# A minibinder on a catfish BTB domain

The surface this binder covers is a mostly helical patch on a BTB domain-containing protein from the catfish family Ictaluridae, with aromatic and aliphatic side chains flanked by charged ones.

Target sequence: MNYYSYSSQLCDVIIEVEGTHFHAHRSVLCELSPYFRALFVRWNSPGQFIYTIPGVAQKIMKSIIQYGYSQRIRITRKNVQALLEAADYLLVEDIVHLCGQFLEK

Starting binder, 91 residues: SEEERKKLEESIKAINFLKPYIDALMEMAKNPTESQRKKILSQLDKAIELAKKGNVNPKAIEHLEKARELFKNGKPHEDVGKELEAARDLL

The two are predicted to dock like this:
């Protein structure tokens, strides 16, 4: 049984960034950031499954969401500033910290 | 016009993002560590920047700026929270 193919069928939320849809789990995003916790607990509209996040590039959002699942993120000289800005914007403290450590090198 | 429609859509997107963002900041501000205080201050600046770019209610922006000043100056989190709540409610 392919564990990963079955987890995509259990997704309960869509994050839309720059017209791209990312299927995810609310519980994963809530653990990732207090922003998503507030969004899904207090500001959830009945029946709303798609949430648009302005001001974040789709490649960066993909990396942040994947971090929520794997606890791993690829930080490079090319992406660190965009990752830091987006993580700070979305209140993802783990990634802000990792970007800070990368930049101290 | 199409230009006015796009402007309105950007404002609505900013408002919808800001409301849960402000709620998250209110919670984080209740008992922050010293390292968290620096981060929260930066994130209050981001909220103000987004609100300005989204052309939201200027009174909401004033409340965000007041919340930032109160937080920077170490004022009680209840006072910071009242300003953040006022900003959120005016969005």

All structures and binding effects here come from computation, not measurement. The binder lays its first helix across the patch, with additional contacts from the second and fourth. Each candidate is built on, and compared with, the current lead, initially the starting design.

## Isoleucine in place of Phe17, tyrosine in place of Pro20, tryptophan in place of Arg88

In the first helix, Phe17 rests against the target's Tyr35, Ile53, Pro54, Tyr89 and Leu90, and Pro20 against its Tyr35, Ala38, Leu39 and Trp43. The binder's Arg88, in the fourth, also touches that tryptophan. Together the mutations are predicted to be strongly deleterious. No reliable pose emerges, and none can be blamed individually.

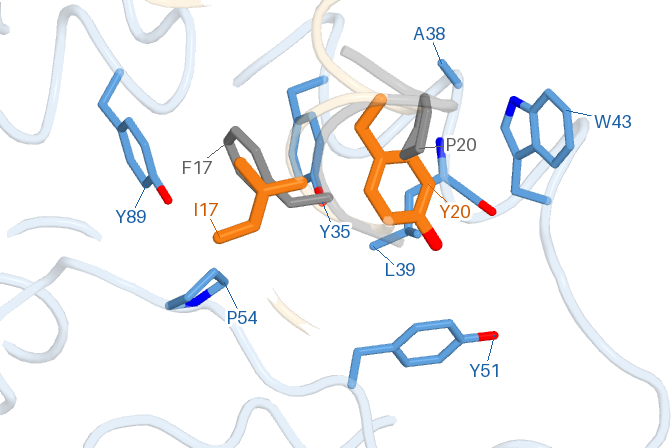
Tyr20 and Ile17, overlaid on the earlier pose near the target's Tyr35, Trp43 and Tyr89, with old side chains gray, new ones orange and target residues blue. Only one of the repeated predictions is pictured each time, with dashes for its possible hydrogen bonds; the text goes by what most predictions agree on, which may be fewer bonds.

## Tryptophan in place of Asp23

The binder's Asp23 forms a salt bridge with the target's Arg42 and a hydrogen bond with its Trp43. This candidate is expected to be a weaker binder. Its placement is uncertain, but losing the carboxylate is a plausible cause.

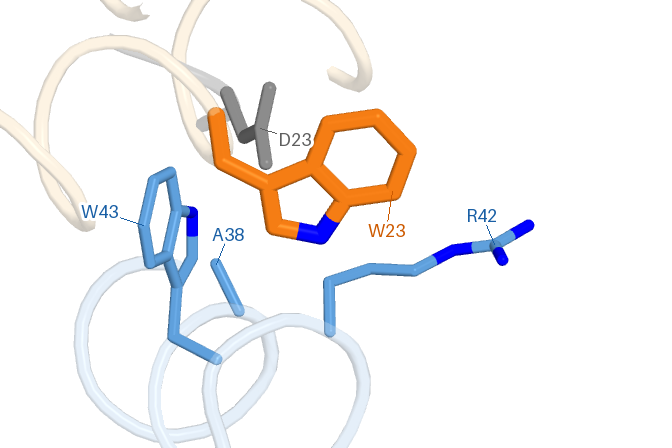
Tryptophan replacing Asp23, near the target's Arg42 and Trp43.

## Isoleucine in place of Tyr21

Tyr21, in the first helix, lies against the target's Tyr35 and Leu91. The mutation is computed to be unfavorable. The pose is unresolved; a short, branched side chain probably cannot cover the same surface as the ring.

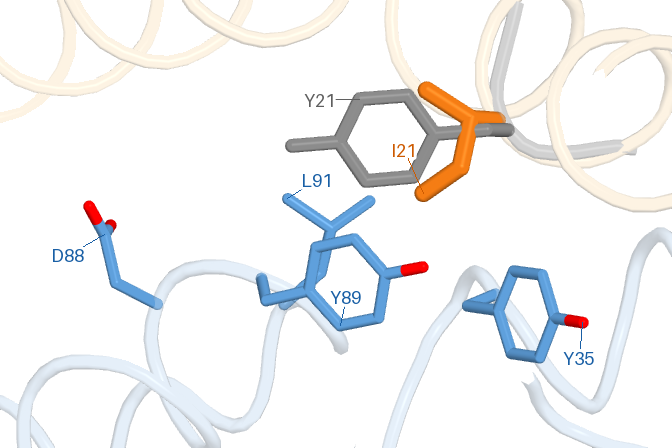
Isoleucine replacing Tyr21, near the target's Tyr35 and Leu91.

## Asparagine in place of Phe17

This removes the binder ring nestled among the target's Tyr35, Pro54 and Tyr89. A much weaker binder is expected. The complex is poorly defined, and a small polar amide presumably leaves this hydrophobic site underfilled.

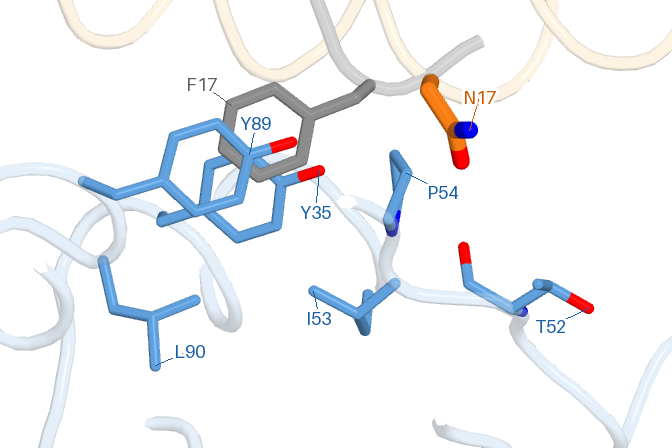
Asparagine replacing Phe17, near the target's Tyr35, Pro54 and Tyr89.

## Glutamate in place of Gln36

Gln36, in the second helix, only grazes the target's Glu93. The mutation is predicted to be neutral and is not kept. The glutamate makes no persistent contact, suggesting that little is at stake here.

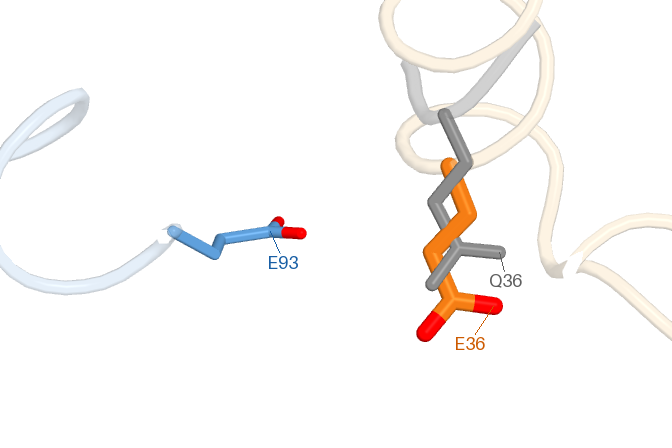
Glutamate replacing Gln36, near the target's Glu93.

## Glutamate in place of Ala24

The binder's Ala24 sets its methyl group against the target's Pro34. Glutamate is computed to be unfavorable. No dependable pose results, but a longer, charged side chain may not fit this close approach.

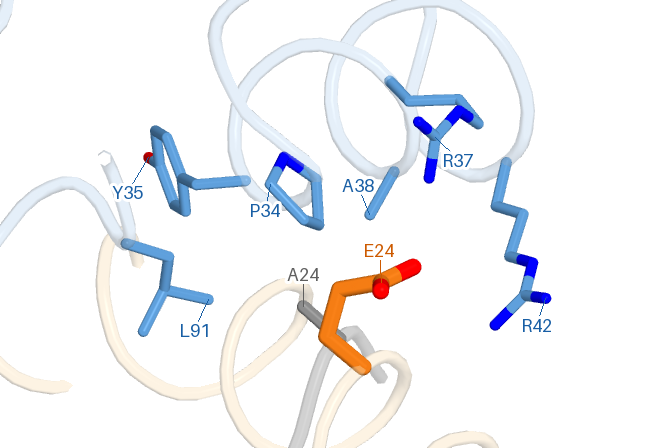
Glutamate replacing Ala24, near the target's Pro34 and Tyr35.

## Glutamate in place of Tyr21

A carboxylate replaces the binder ring that meets the target's Tyr35 and Leu91. The predicted effect is severely deleterious. Docking is uncertain; the mutation likely sacrifices packing while pushing charge against a nonpolar surface.

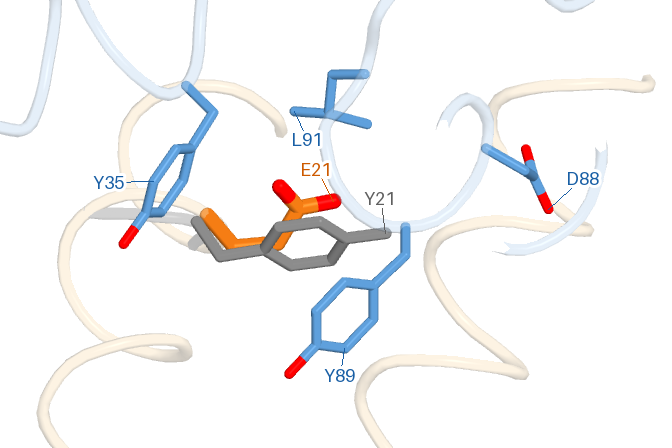
Glutamate replacing Tyr21, overlaid on the earlier pose near the target's Tyr35 and Leu91.

## Valine in place of Phe17

Valine keeps the binder hydrophobic where Phe17 meets the target's Tyr35, Pro54 and Tyr89. The candidate is expected to be a weaker binder. It has no trustworthy pose, but the milder penalty than with asparagine suggests that both nonpolar character and size matter.

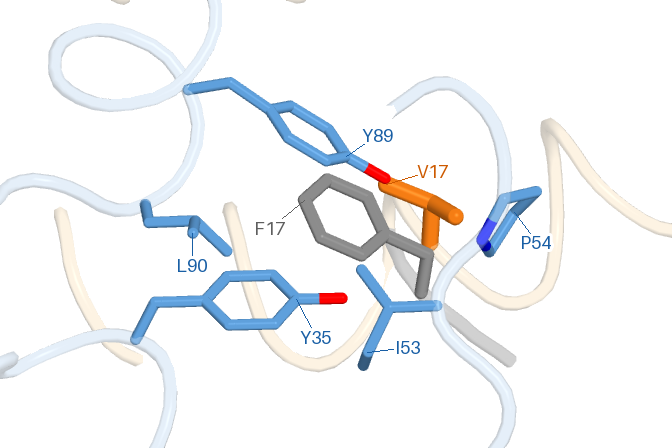
Valine replacing Phe17, near the target's Tyr35, Pro54 and Tyr89.

## Phenylalanine in place of Tyr21 and Leu25, isoleucine in place of Leu50

The binder's Tyr21 contacts the target's Tyr35 and Leu91, and Leu25 brushes that same leucine. Leu50, in the second helix, touches the target's Tyr89. Prediction marks the combination as deleterious. With an unsettled pose and simultaneous changes, the tyrosine hydroxyl's value remains unknown.

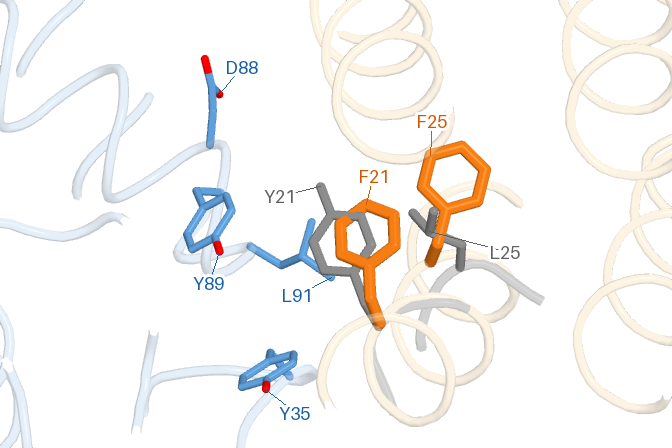
Phenylalanines replacing Tyr21 and Leu25, near the target's Tyr35 and Leu91.

## Glutamate in place of Lys13, arginine in place of Lys39, isoleucine in place of Gly81

Lys13, in the first helix, touches the target's Pro54, and Lys39, in the second, pairs with the target's Glu93. Gly81, in the fourth, has no lasting target contact. This candidate is expected to be a much stronger binder and becomes the current lead, carrying all three mutations forward.

The binder's Glu13 still touches that proline, Arg39 now lies against the target's Val96, and Ile81 makes no consistent contact. Replacing glycine could stabilize the helix, but the contacts do not explain the gain, and no mutation is isolated.

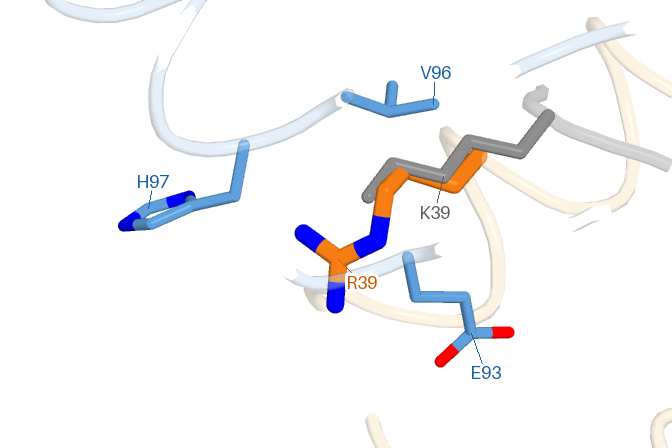
Arginine replacing Lys39, near the target's Glu93 and Val96.

## Aspartate in place of Leu25

In the current lead, Leu25 rests on the target's Leu91. Aspartate is computed to be highly unfavorable. No clear pose forms; a charge here may disturb both that hydrophobic contact and the binder's own packing.

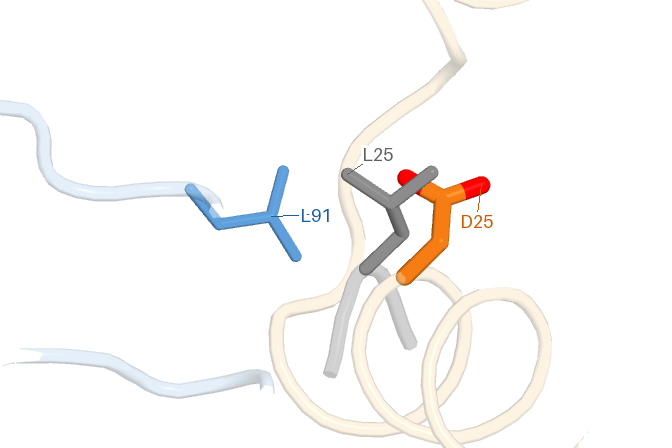
Aspartate replacing Leu25, near the target's Leu91.

## Methionine in place of Glu13, leucine in place of Tyr21, tyrosine in place of Arg88

The binder's Glu13 touches the target's Pro54, while Tyr21 now meets its Tyr35, Tyr89 and Leu91. The binder's Arg88 leans on the target's Trp43, close to the like charge of its Arg42. A far weaker binder is expected. The arrangement is unreliable; losing the ring at 21 is a reasonable suspect, though the other mutations may contribute.

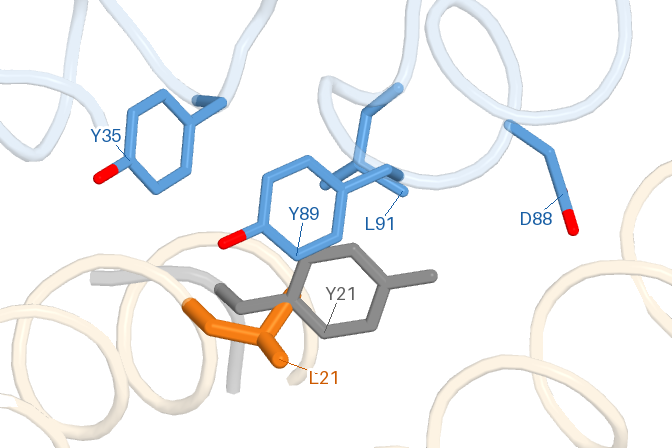
Leucine replacing Tyr21, near the target's Tyr35, Tyr89 and Leu91.

## Isoleucine in place of Tyr21, on the current lead

The same mutation now replaces a binder ring touching the target's Tyr35, Tyr89 and Leu91. It is predicted to be strongly deleterious. Ile21 retains the target's Tyr35 and Leu91 but misses Tyr89. Added contacts from the binder's Phe17 and Asp23 apparently cannot compensate for the lost aromatic surface.

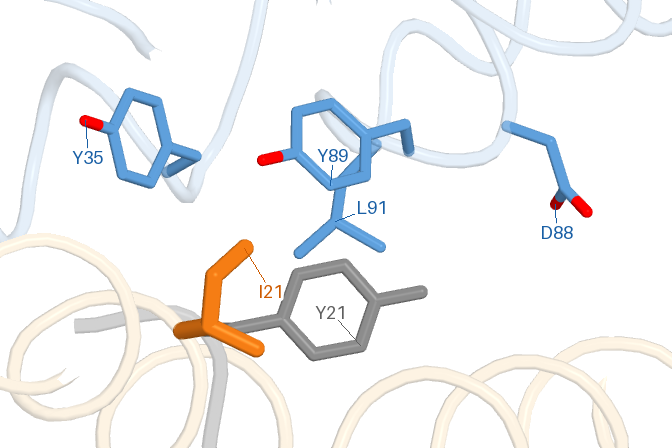
Isoleucine replacing Tyr21, near the target's Tyr35, Tyr89 and Leu91.

## Leucine in place of Asp23

The binder's Asp23 still bonds to the target's Arg42 and Trp43. The computed effect of leucine is very unfavorable. Leu23 touches the target's Ala38 instead, and the binder's Arg88 loses the target's Trp43. As with tryptophan, hydrophobic bulk seems a poor substitute for the polar pairing.

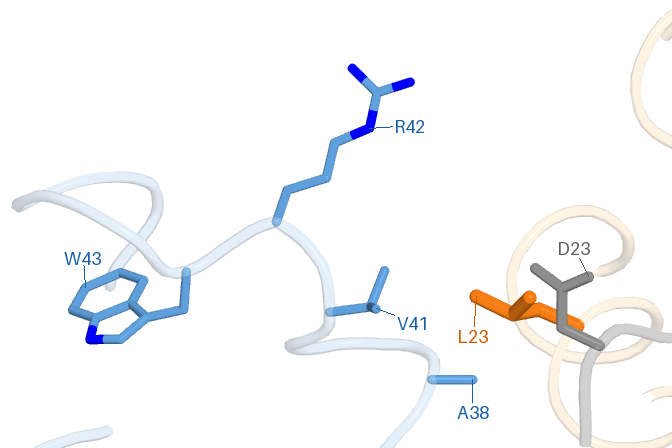
Leucine replacing Asp23, near the target's Ala38, Arg42 and Trp43.

## Proline in place of Leu25

This mutation falls within the first helix, at its contact with the target's Leu91. The candidate is expected to be a much weaker binder. Its pose is indeterminate; proline probably forfeits the leucine's packing and may bend the helix.

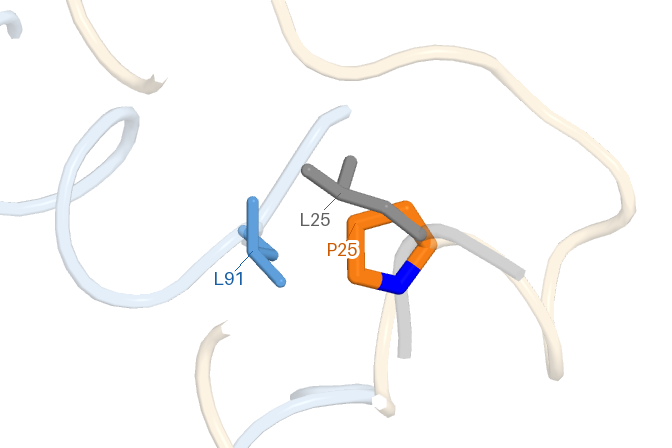
Proline replacing Leu25, near the target's Leu91.

## Methionine in place of Pro20, isoleucine in place of Tyr21 and Asp23

These binder residues span the target's surface: Pro20 at Tyr35, Ala38, Leu39 and Trp43, Tyr21 at Tyr35, Tyr89 and Leu91, and Asp23 at Arg42 and Trp43. The set is computed to be highly unfavorable.

The binder docks differently. Met20 moves to the target site Phe17 occupied, Ile23 takes over Pro20's former partners, and Ile21 only skims the target's Tyr89. The shift apparently cannot make up for the missing ring and salt bridge.

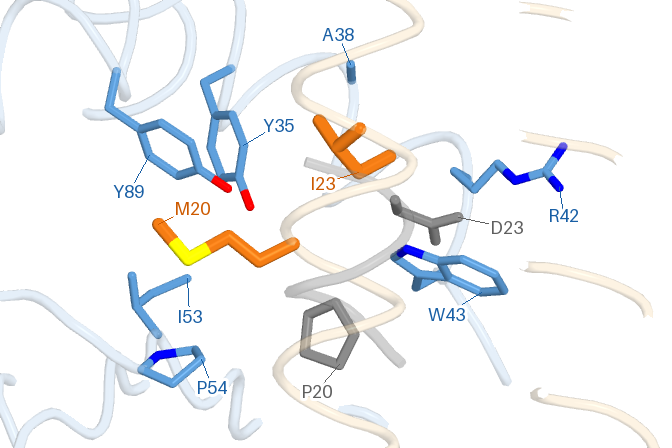
Met20 and Ile23 near the target's Tyr35, Trp43 and Tyr89, with the old binder overlaid on the new pose.

## Arginine in place of Ala14

Ala14, in the first helix, has no regular contact with the target. Arginine is predicted to be beneficial and joins the current lead. It makes no persistent contact either, so the interface offers no explanation; an effect on the binder's helix or overall charge is possible.

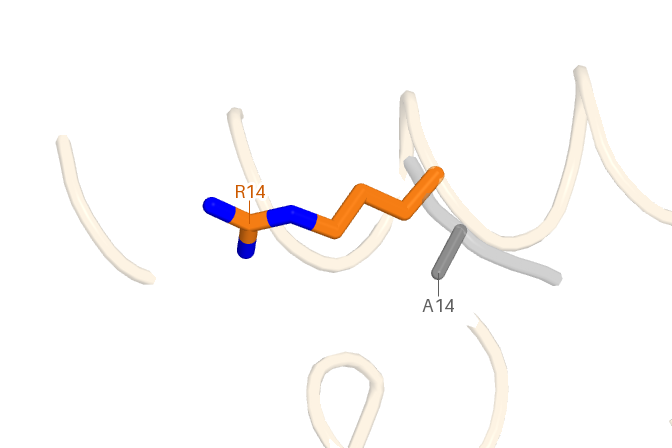
Arginine replacing Ala14, with no target residue close enough to draw.

## Tryptophan in place of Phe17, methionine in place of Gln36, tyrosine in place of Arg39

The binder's Phe17 sits against the target's Tyr35, Pro54, Tyr89 and Leu90. Gln36 now hydrogen-bonds to the target's Glu93, and Arg39 touches its Val96. These mutations are predicted to be severely deleterious. No credible pose appears. Tryptophan may overfill the site, but the second-helix changes could also be responsible.

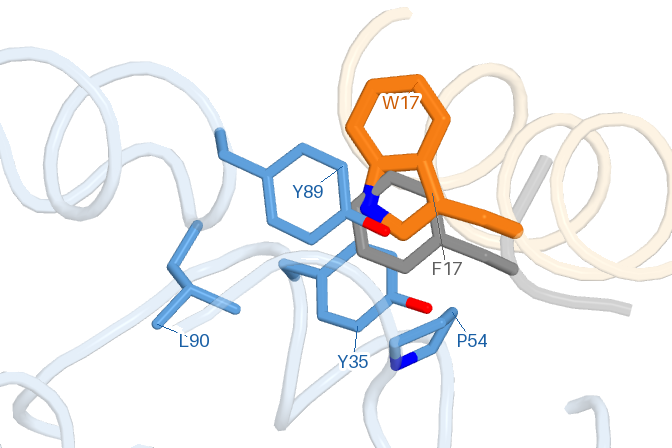
Tryptophan replacing Phe17, near the target's Tyr35, Pro54 and Tyr89.

## Arginine in place of Gln43

Gln43, in the second helix, hydrogen-bonds to the target's Asp88 and touches its Leu91. Arginine is computed to be favorable and is kept. It preserves the leucine contact and forms salt bridges with the target's Asp88 and Glu93. That charge complementarity likely outweighs the lost contacts of the binder's Glu27, Met28 and Gln36 with the target's Arg37, Pro34 and Glu93, respectively.

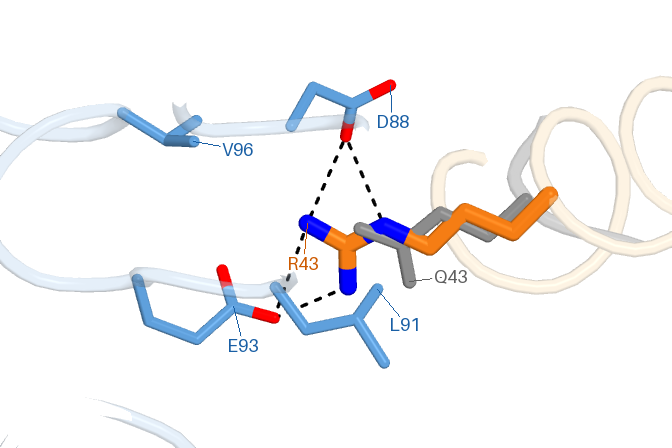
Arginine replacing Gln43, near the target's Asp88, Leu91 and Glu93.

## The resulting design

The best design carries Glu13, Arg14, Arg39, Arg43 and Ile81. It has a confidently modelled interface and is expected to be a much stronger binder than the start.

Final sequence: SEEERKKLEESIERINFLKPYIDALMEMAKNPTESQRKRILSRLDKAIELAKKGNVNPKAIEHLEKARELFKNGKPHEDVIKELEAARDLL

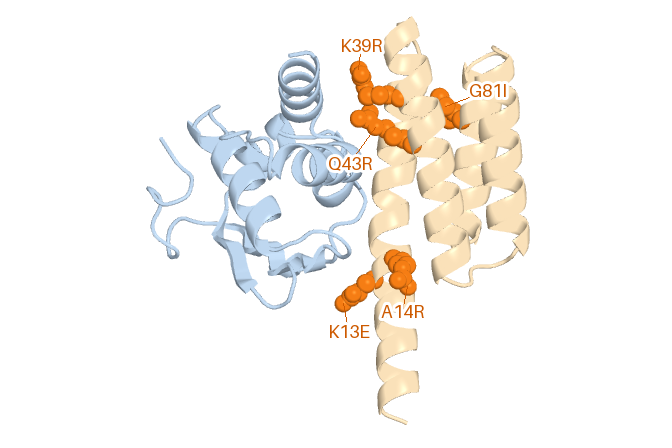
The final complex, with the target pale blue, the binder pale orange and mutated side chains as orange spheres.

## What this target wants

The predictions favor keeping the first helix's hydrophobic face: phenylalanine at 17 against the target's Tyr35, Pro54 and Tyr89, tyrosine at 21 against its Tyr35 and Leu91, small alanine at 24, and leucine at 25. The binder's Pro20 is also central, though never mutated alone.

At the edges, they favor complementary charge: aspartate at 23 for the target's Arg42 and Trp43, and arginine at 43 for its Asp88 and Glu93. In the final model, the binder's Arg39 also pairs with that glutamate. Arginine at 14 is favored without a direct contact, while Glu13, Arg39 and Ile81 are supported only as a group.

They disfavor shrinking the rings at binder positions 17 and 21, placing acids at 21, 24 or 25, putting proline at 25, and trading the carboxylate at 23 for hydrophobic bulk.